A tryptophan on a strand of the target, with a glycine and two acidic residues just before it, offered a broad aromatic surface to a binder. The target was a DUF4189 domain-containing protein from a Pseudoalteromonas species, or possibly one domain of it, and the binder was a 116-residue nanobody. Nothing was measured: every structure and effect described here was predicted by computation.

Target sequence: MKYLWLIPLFLLAGCQTAPTFCEKEPESNLCNQKTYHYNTDQALKEFETKKSKKAFALGQTEDGWEFYGYSESYSSKKKANKRALEECQKRLNKHGSKSKCEVIR

Starting nanobody: QVQLVESGGGLVRTGGSLRLSCAASGSTDPIYMTKWYRQAPGLQREWIATIFSNGETHYASSVEGRFTGSRENEETVYLYLNNLEPEDTAVYYCEVHYRRSRDGYWGQGTQVTVSS

Residues are numbered sequentially along each chain, without an antibody numbering scheme. At the start, the nanobody's CDR1 lay against the target's Asp63 to Glu66 and, through Tyr32, also touched Thr35 to His37. CDR2 reached Asn29, Thr35 and the stretch from Gln60 to Gly64, while CDR3 met Trp65 and ran along Tyr36 to Asp41. Each variant carried one or more nanobody swaps and was compared with the running best, initially the starting design.

The K35W swap in CDR1 gave a large predicted loss. The nanobody's Lys35 had rested against the target's Asp63 and formed a salt bridge with it, whereas the tryptophan variant could not be placed reliably on the target. A bulky, neutral indole cannot pair with a carboxylate as lysine does, which probably contributed.

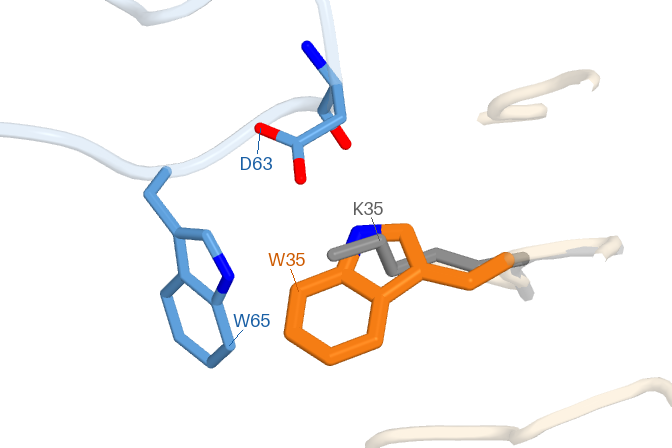
K35W laid onto the earlier design's pose near Asp63 and Trp65, with the old side chain gray, the new one orange and the target's residues blue. These views use one predicted model apiece and draw its polar contacts as dashes; the description keeps to bonds found in a majority of the models.

Y32F, also in CDR1, was predicted to be tolerated, with no clear change. Removing the hydroxyl cost hydrogen bonds to the target's Glu66 and Gly64 backbone, but the ring still lay against Thr35, Tyr36, His37 and Glu66 and now touched Trp65. The nanobody's Glu56 also lost its hydrogen bond to the target's Asn29. Extra packing may have offset the polar losses; the starting design remained the running best.

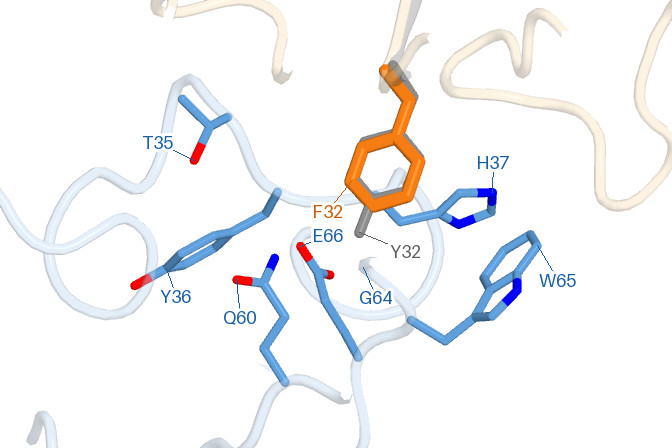
Y32F among the target's Thr35, Tyr36, His37, Gly64, Trp65 and Glu66.

With K35H, predicted affinity fell steeply. No dependable complex emerged to replace the one containing the salt bridge to the target's Asp63. Histidine is polar, but it is shorter than lysine and mostly uncharged at neutral pH, so polarity alone seemed insufficient here.

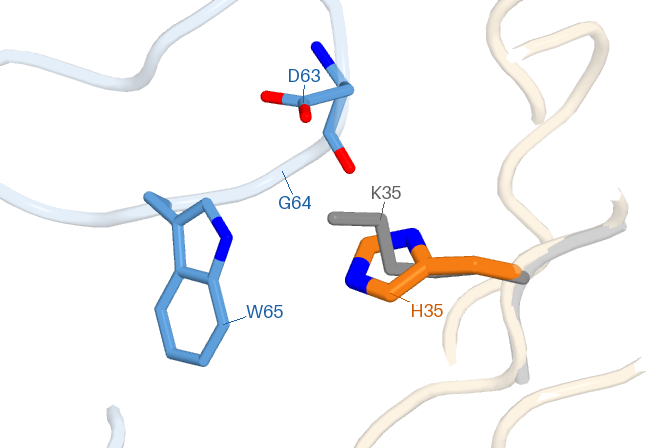
K35H laid onto the earlier design's pose beside the target's Asp63, Gly64 and Trp65.

M33Y in CDR1 was expected to hurt badly. The nanobody's Met33 had nestled against the target's Gly64 and Trp65, and with tyrosine the binding arrangement became uncertain. Glycine lets a partner come very close to the backbone, and a rigid ring may not have fitted where a pliable methionine did.

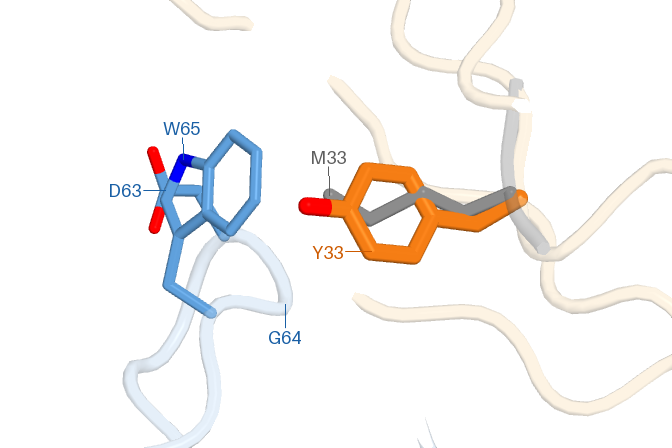
M33Y laid onto the earlier design's pose next to the target's Asp63, Gly64 and Trp65.

In CDR2, H58V was predicted to be severely damaging. The nanobody's His58 had hydrogen-bonded to the backbone of the target's Glu62, and the valine variant found no convincing position on the target. Valine's short hydrocarbon side chain cannot make such a bond, suggesting a need for a polar group with some reach.

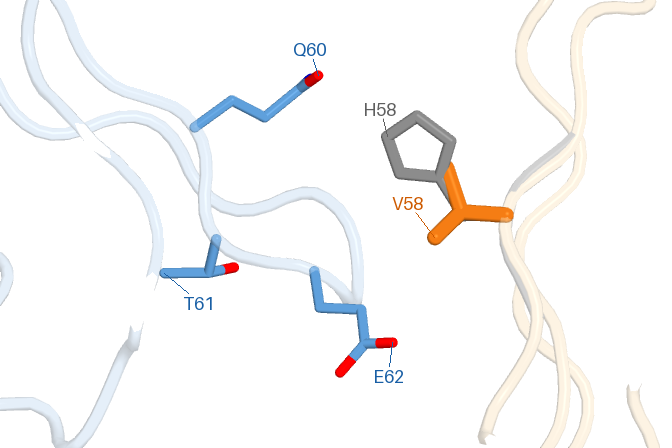
H58V laid onto the earlier design's pose near the target's Gln60, Thr61 and Glu62.

A variant combining K35I, S53M and N54S brought a heavy predicted loss and no trustworthy complex. Beforehand, the nanobody's Lys35 had paired with the target's Asp63, Ser53 had grazed Thr35, and Asn54 had touched Thr35 while hydrogen-bonding to Asn29. Losing the lysine's charge fitted the earlier results, though the blame could not be assigned to one swap.

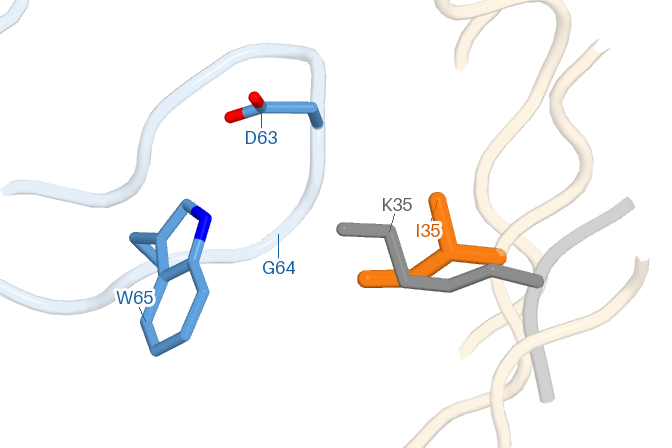
K35I beside the target's Asp63, Gly64 and Trp65.

Together, Y32F, S53T and H97F left predicted affinity about level. The nanobody's Phe32 again traded hydrogen bonds for contact with the target's Trp65, Thr53 only brushed Thr35 as serine had, and Phe97 in CDR3 leaned on Trp65 as histidine had. Its Glu56 also settled against the target's Asn29. These conservative swaps largely preserved the interface and were not carried forward.

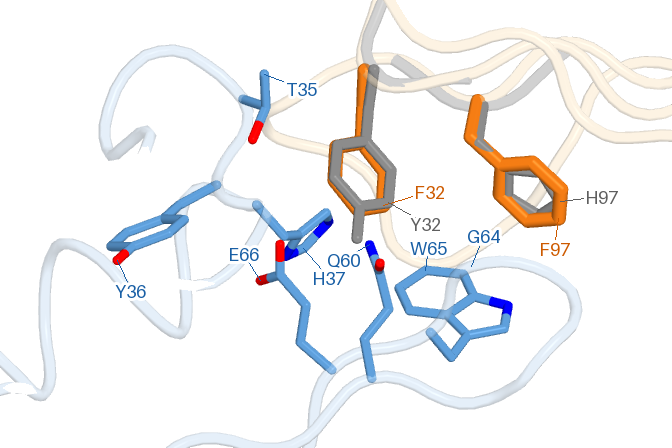
Y32F and H97F with the target's Thr35, Tyr36, His37, Trp65 and Glu66.

S101L in CDR3 was expected to hurt, plainly though not drastically. Both serine and leucine hydrogen-bonded to the target's His37 through their own backbone, so the contacts did not explain the loss. The larger, greasier side chain found no new partner.

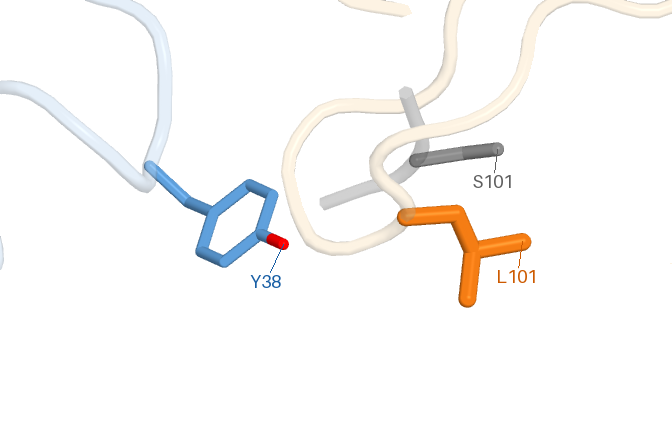
S101L near the target's Tyr38.

For M33I, the predicted loss was large. Methionine's fit against the target's Gly64 and Trp65 gave way to a complex that could not be modelled with confidence. Isoleucine is similarly sized and hydrophobic, but branches next to the backbone, which suggested that shape mattered here.

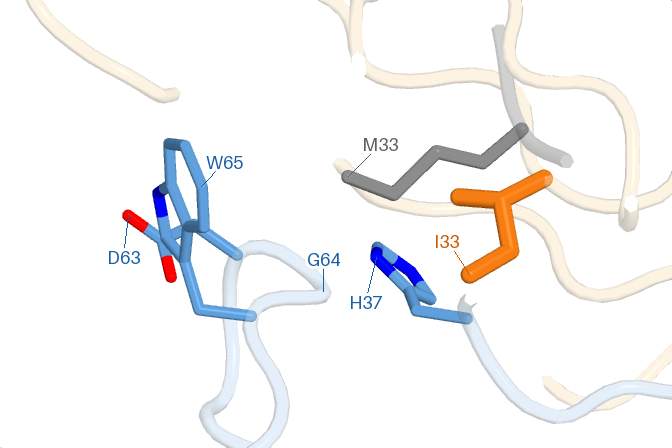
M33I among the target's His37, Asp63, Gly64 and Trp65.

M33F was predicted to be highly damaging as well, leaving no reliable arrangement to inspect. Since phenylalanine lacks a hydroxyl, that group alone was unlikely to explain the tyrosine result. All three replacements pointed to a space beside the target's Gly64 and Trp65 that suited a slim, flexible chain.

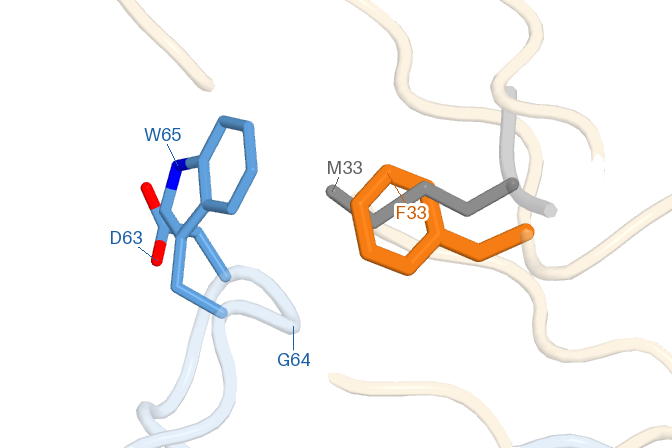
M33F next to the target's Asp63, Gly64 and Trp65.

The combination of E56L, H97F and R102F produced a clear predicted gain. In CDR3, Arg102 had only skimmed the target's His37, Asn39 and Trp65, whereas Phe102 sat firmly against them, plausibly because a flat ring suited their flat side chains. The nanobody's Phe97 kept the Trp65 contact, and its Arg99 gained packing against the target's Tyr38. Leu56 gave up glutamate's hydrogen bond to the target's Asn29 and only lightly touched that residue and Glu27. This variant could not apportion the credit, and all three swaps entered the new running best.

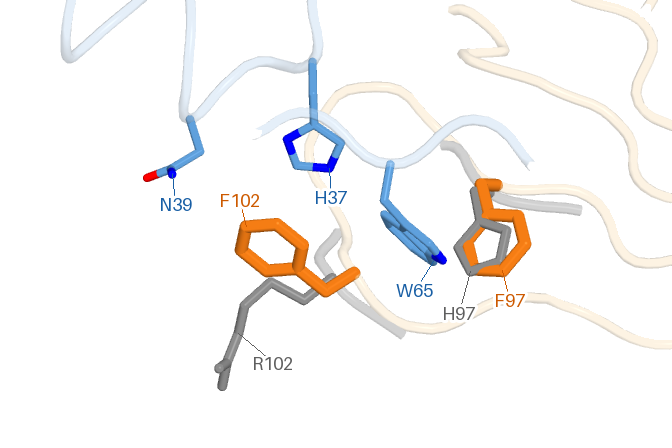
R102F and H97F with the target's His37, Asn39 and Trp65.

On that background, N54F in CDR2 made predicted affinity fall sharply. The nanobody's Asn54 had lain against the target's Thr35, and with phenylalanine the placement of the nanobody became doubtful. A large nonpolar ring may have been too much for this polar corner.

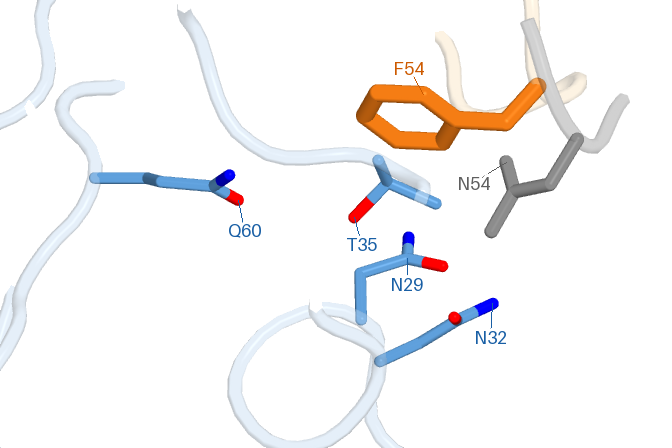
N54F near the target's Asn29, Asn32, Thr35 and Gln60.

Restoring arginine with F102R was expected to hurt greatly. The arginine lay against the target's Trp65 but lost the ring's packing on His37 and Asn39, and the nanobody's Arg99 no longer rested on the target's Tyr38. This reversal isolated position 102 and implied that its phenylalanine was important to the earlier gain.

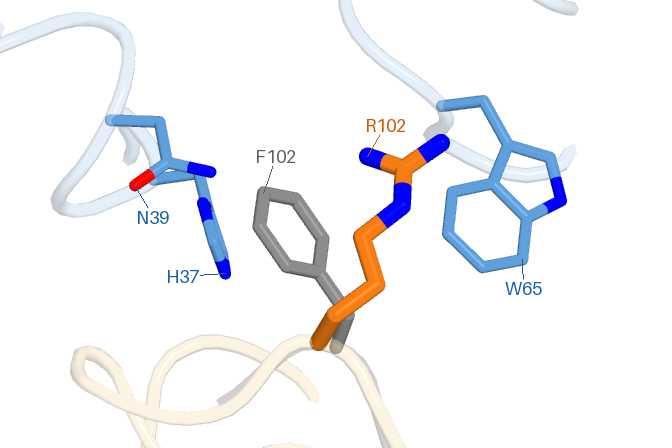
F102R beside the target's His37, Asn39 and Trp65.

F102H also carried a large predicted loss. Where phenylalanine had covered the target's His37, Asn39 and Trp65, histidine merely grazed His37 and Trp65, and the nanobody's Met33 lost its hold on Trp65. Aromatic character was apparently not enough when the ring was smaller and more polar.

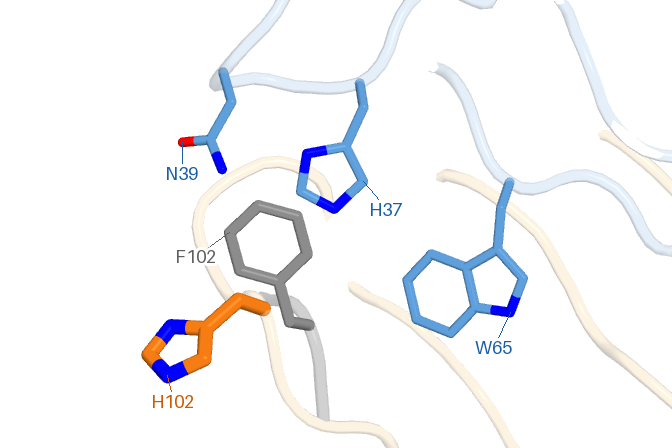
F102H with the target's His37, Asn39 and Trp65.

Y32F, tried on the current running best, was predicted to be advantageous. As before, it gave up hydrogen bonds to the target's Gly64 backbone and Glu66, kept the ring against Tyr36, His37 and Glu66, and added Trp65. The contacts did not show why the same trade now came out ahead, although Phe97 and Phe102 may have made the surroundings more welcoming to a nonpolar ring. The swap was kept, and it showed that a neutral result can change with the background.

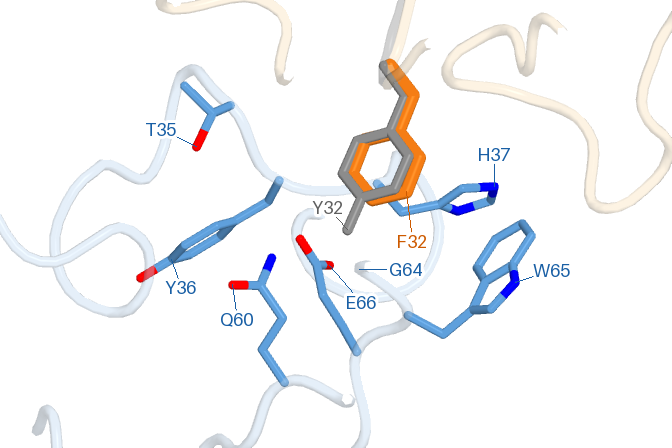
Y32F amid the target's Tyr36, His37, Gly64, Trp65 and Glu66.

Making F52S, R99Y and F102W at once was predicted to be very damaging. The nanobody's Phe52 had covered the target's Gln60 and Gly64, while serine made no lasting contact. Tyr99 kept the backbone hydrogen bonds to the target's His37 and Tyr38 and lay against both, but lost the bond to the Tyr36 backbone and replaced the Asp41 salt bridge with a hydrogen bond. Trp102 touched the target's Asn39 and Trp65 without His37, and the nanobody's Asn54 lost a hydrogen bond to Asn29. Any of these changes could have contributed.

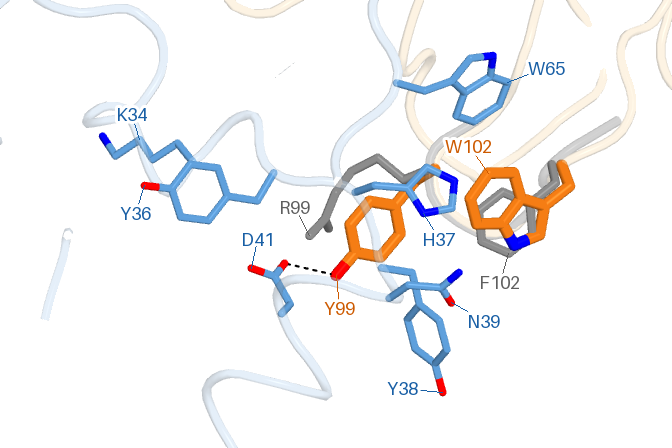
R99Y and F102W with the target's Tyr36, His37, Tyr38, Asn39, Asp41 and Trp65.

With H58R, predicted affinity rose. Histidine's hydrogen bond to the backbone of the target's Glu62 was replaced by bonds from arginine to Gln60 and the Thr61 backbone. Arginine's length and several hydrogen-bond donors probably suited this stretch, in keeping with the loss seen for valine. The variant became the running best.

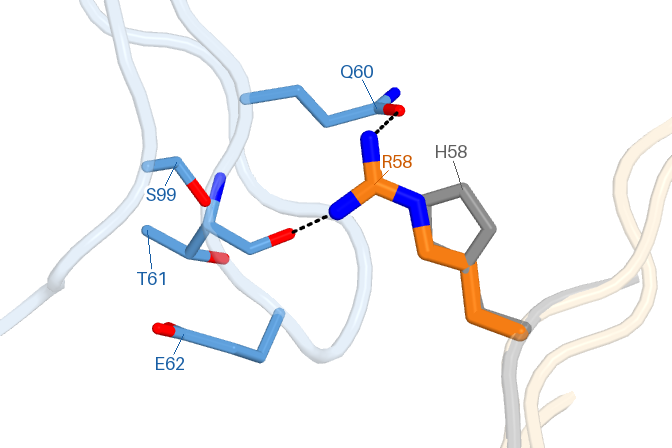
H58R beside the target's Gln60, Thr61, Glu62 and Ser99.

L56H was predicted to be tolerated, neither helping nor hurting appreciably. The nanobody's Leu56 by now rested against the target's Asn29, and histidine kept that contact while adding a hydrogen bond. The bond may only have replaced one otherwise made with water. Leucine stayed in the running best.

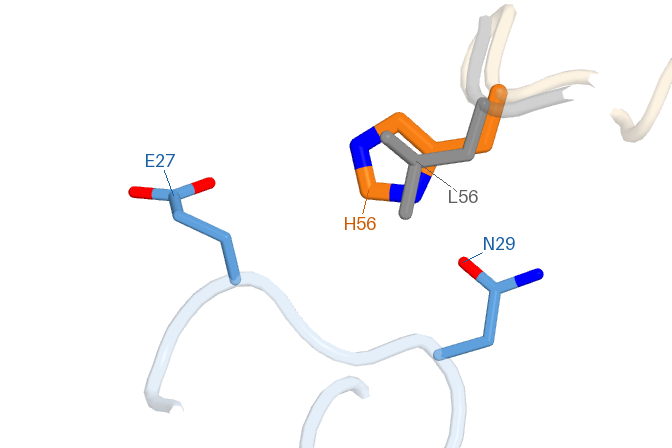
L56H near the target's Glu27 and Asn29.

F32I, F97L and F102S together gave a steep predicted loss. The nanobody's Ile32 retained only the target's His37 from the broad patch its ring had covered, Leu97 shifted from Trp65 to His37, and Ser102 scarcely reached His37. Elsewhere, its Met33 lost contact with the target's Trp65, Thr50 stopped packing against Asp63, and Arg99 lost its backbone hydrogen bond to His37. The rings seemed to support the wider interface as a group, though their separate shares were not resolved.

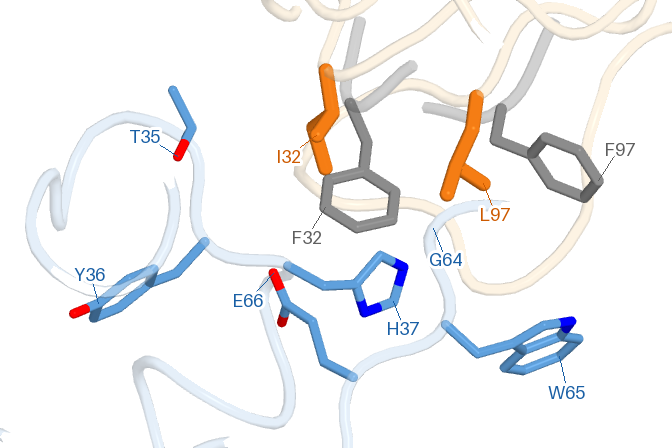
F32I and F97L among the target's Thr35, Tyr36, His37, Gly64, Trp65 and Glu66.

The best design overall carried Y32F, E56L, H58R, H97F and R102F. Its predicted affinity was far above that of the starting nanobody, and its interface was modelled with confidence.

Final nanobody: QVQLVESGGGLVRTGGSLRLSCAASGSTDPIFMTKWYRQAPGLQREWIATIFSNGLTRYASSVEGRFTGSRENEETVYLYLNNLEPEDTAVYYCEVFYRRSFDGYWGQGTQVTVSS

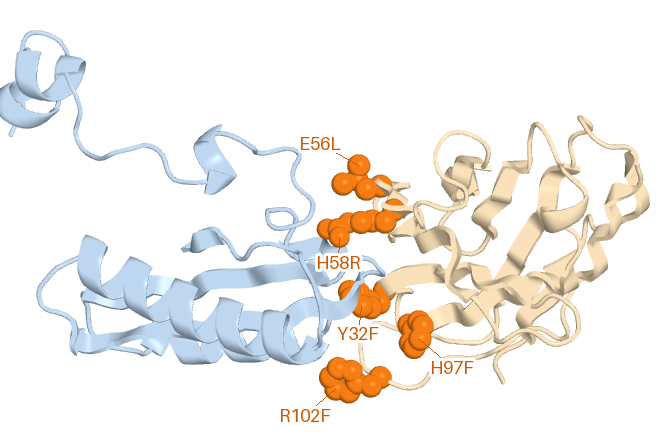
The whole final complex, with the target pale blue, the nanobody pale orange and the side chains that differ from the start as orange spheres.

The predictions favored a binder that surrounded the target's Trp65 and His37 with nonpolar side chains. Phenylalanine at nanobody position 102 had the strongest support, with arginine and histidine far behind. Phenylalanine at 32 helped in the later background, while its benefit at 97 was never isolated. Position 33 called for flexible methionine rather than isoleucine or an aromatic ring.

Around that core, the predictions favored lysine at 35 for the target's Asp63 and a long hydrogen-bond donor, arginine, at 58 for Gln60 and Thr61. The nanobody's Phe52 over Gln60 and Gly64, and its Arg99 paired with Asp41, looked worth keeping, although they were changed only in combination. Position 56 accepted leucine or histidine. The changes to avoid were losing the charge at 35, placing valine at 58, putting bulky hydrophobic residues at 54 or 101, and stripping away the rings around the target's Trp65.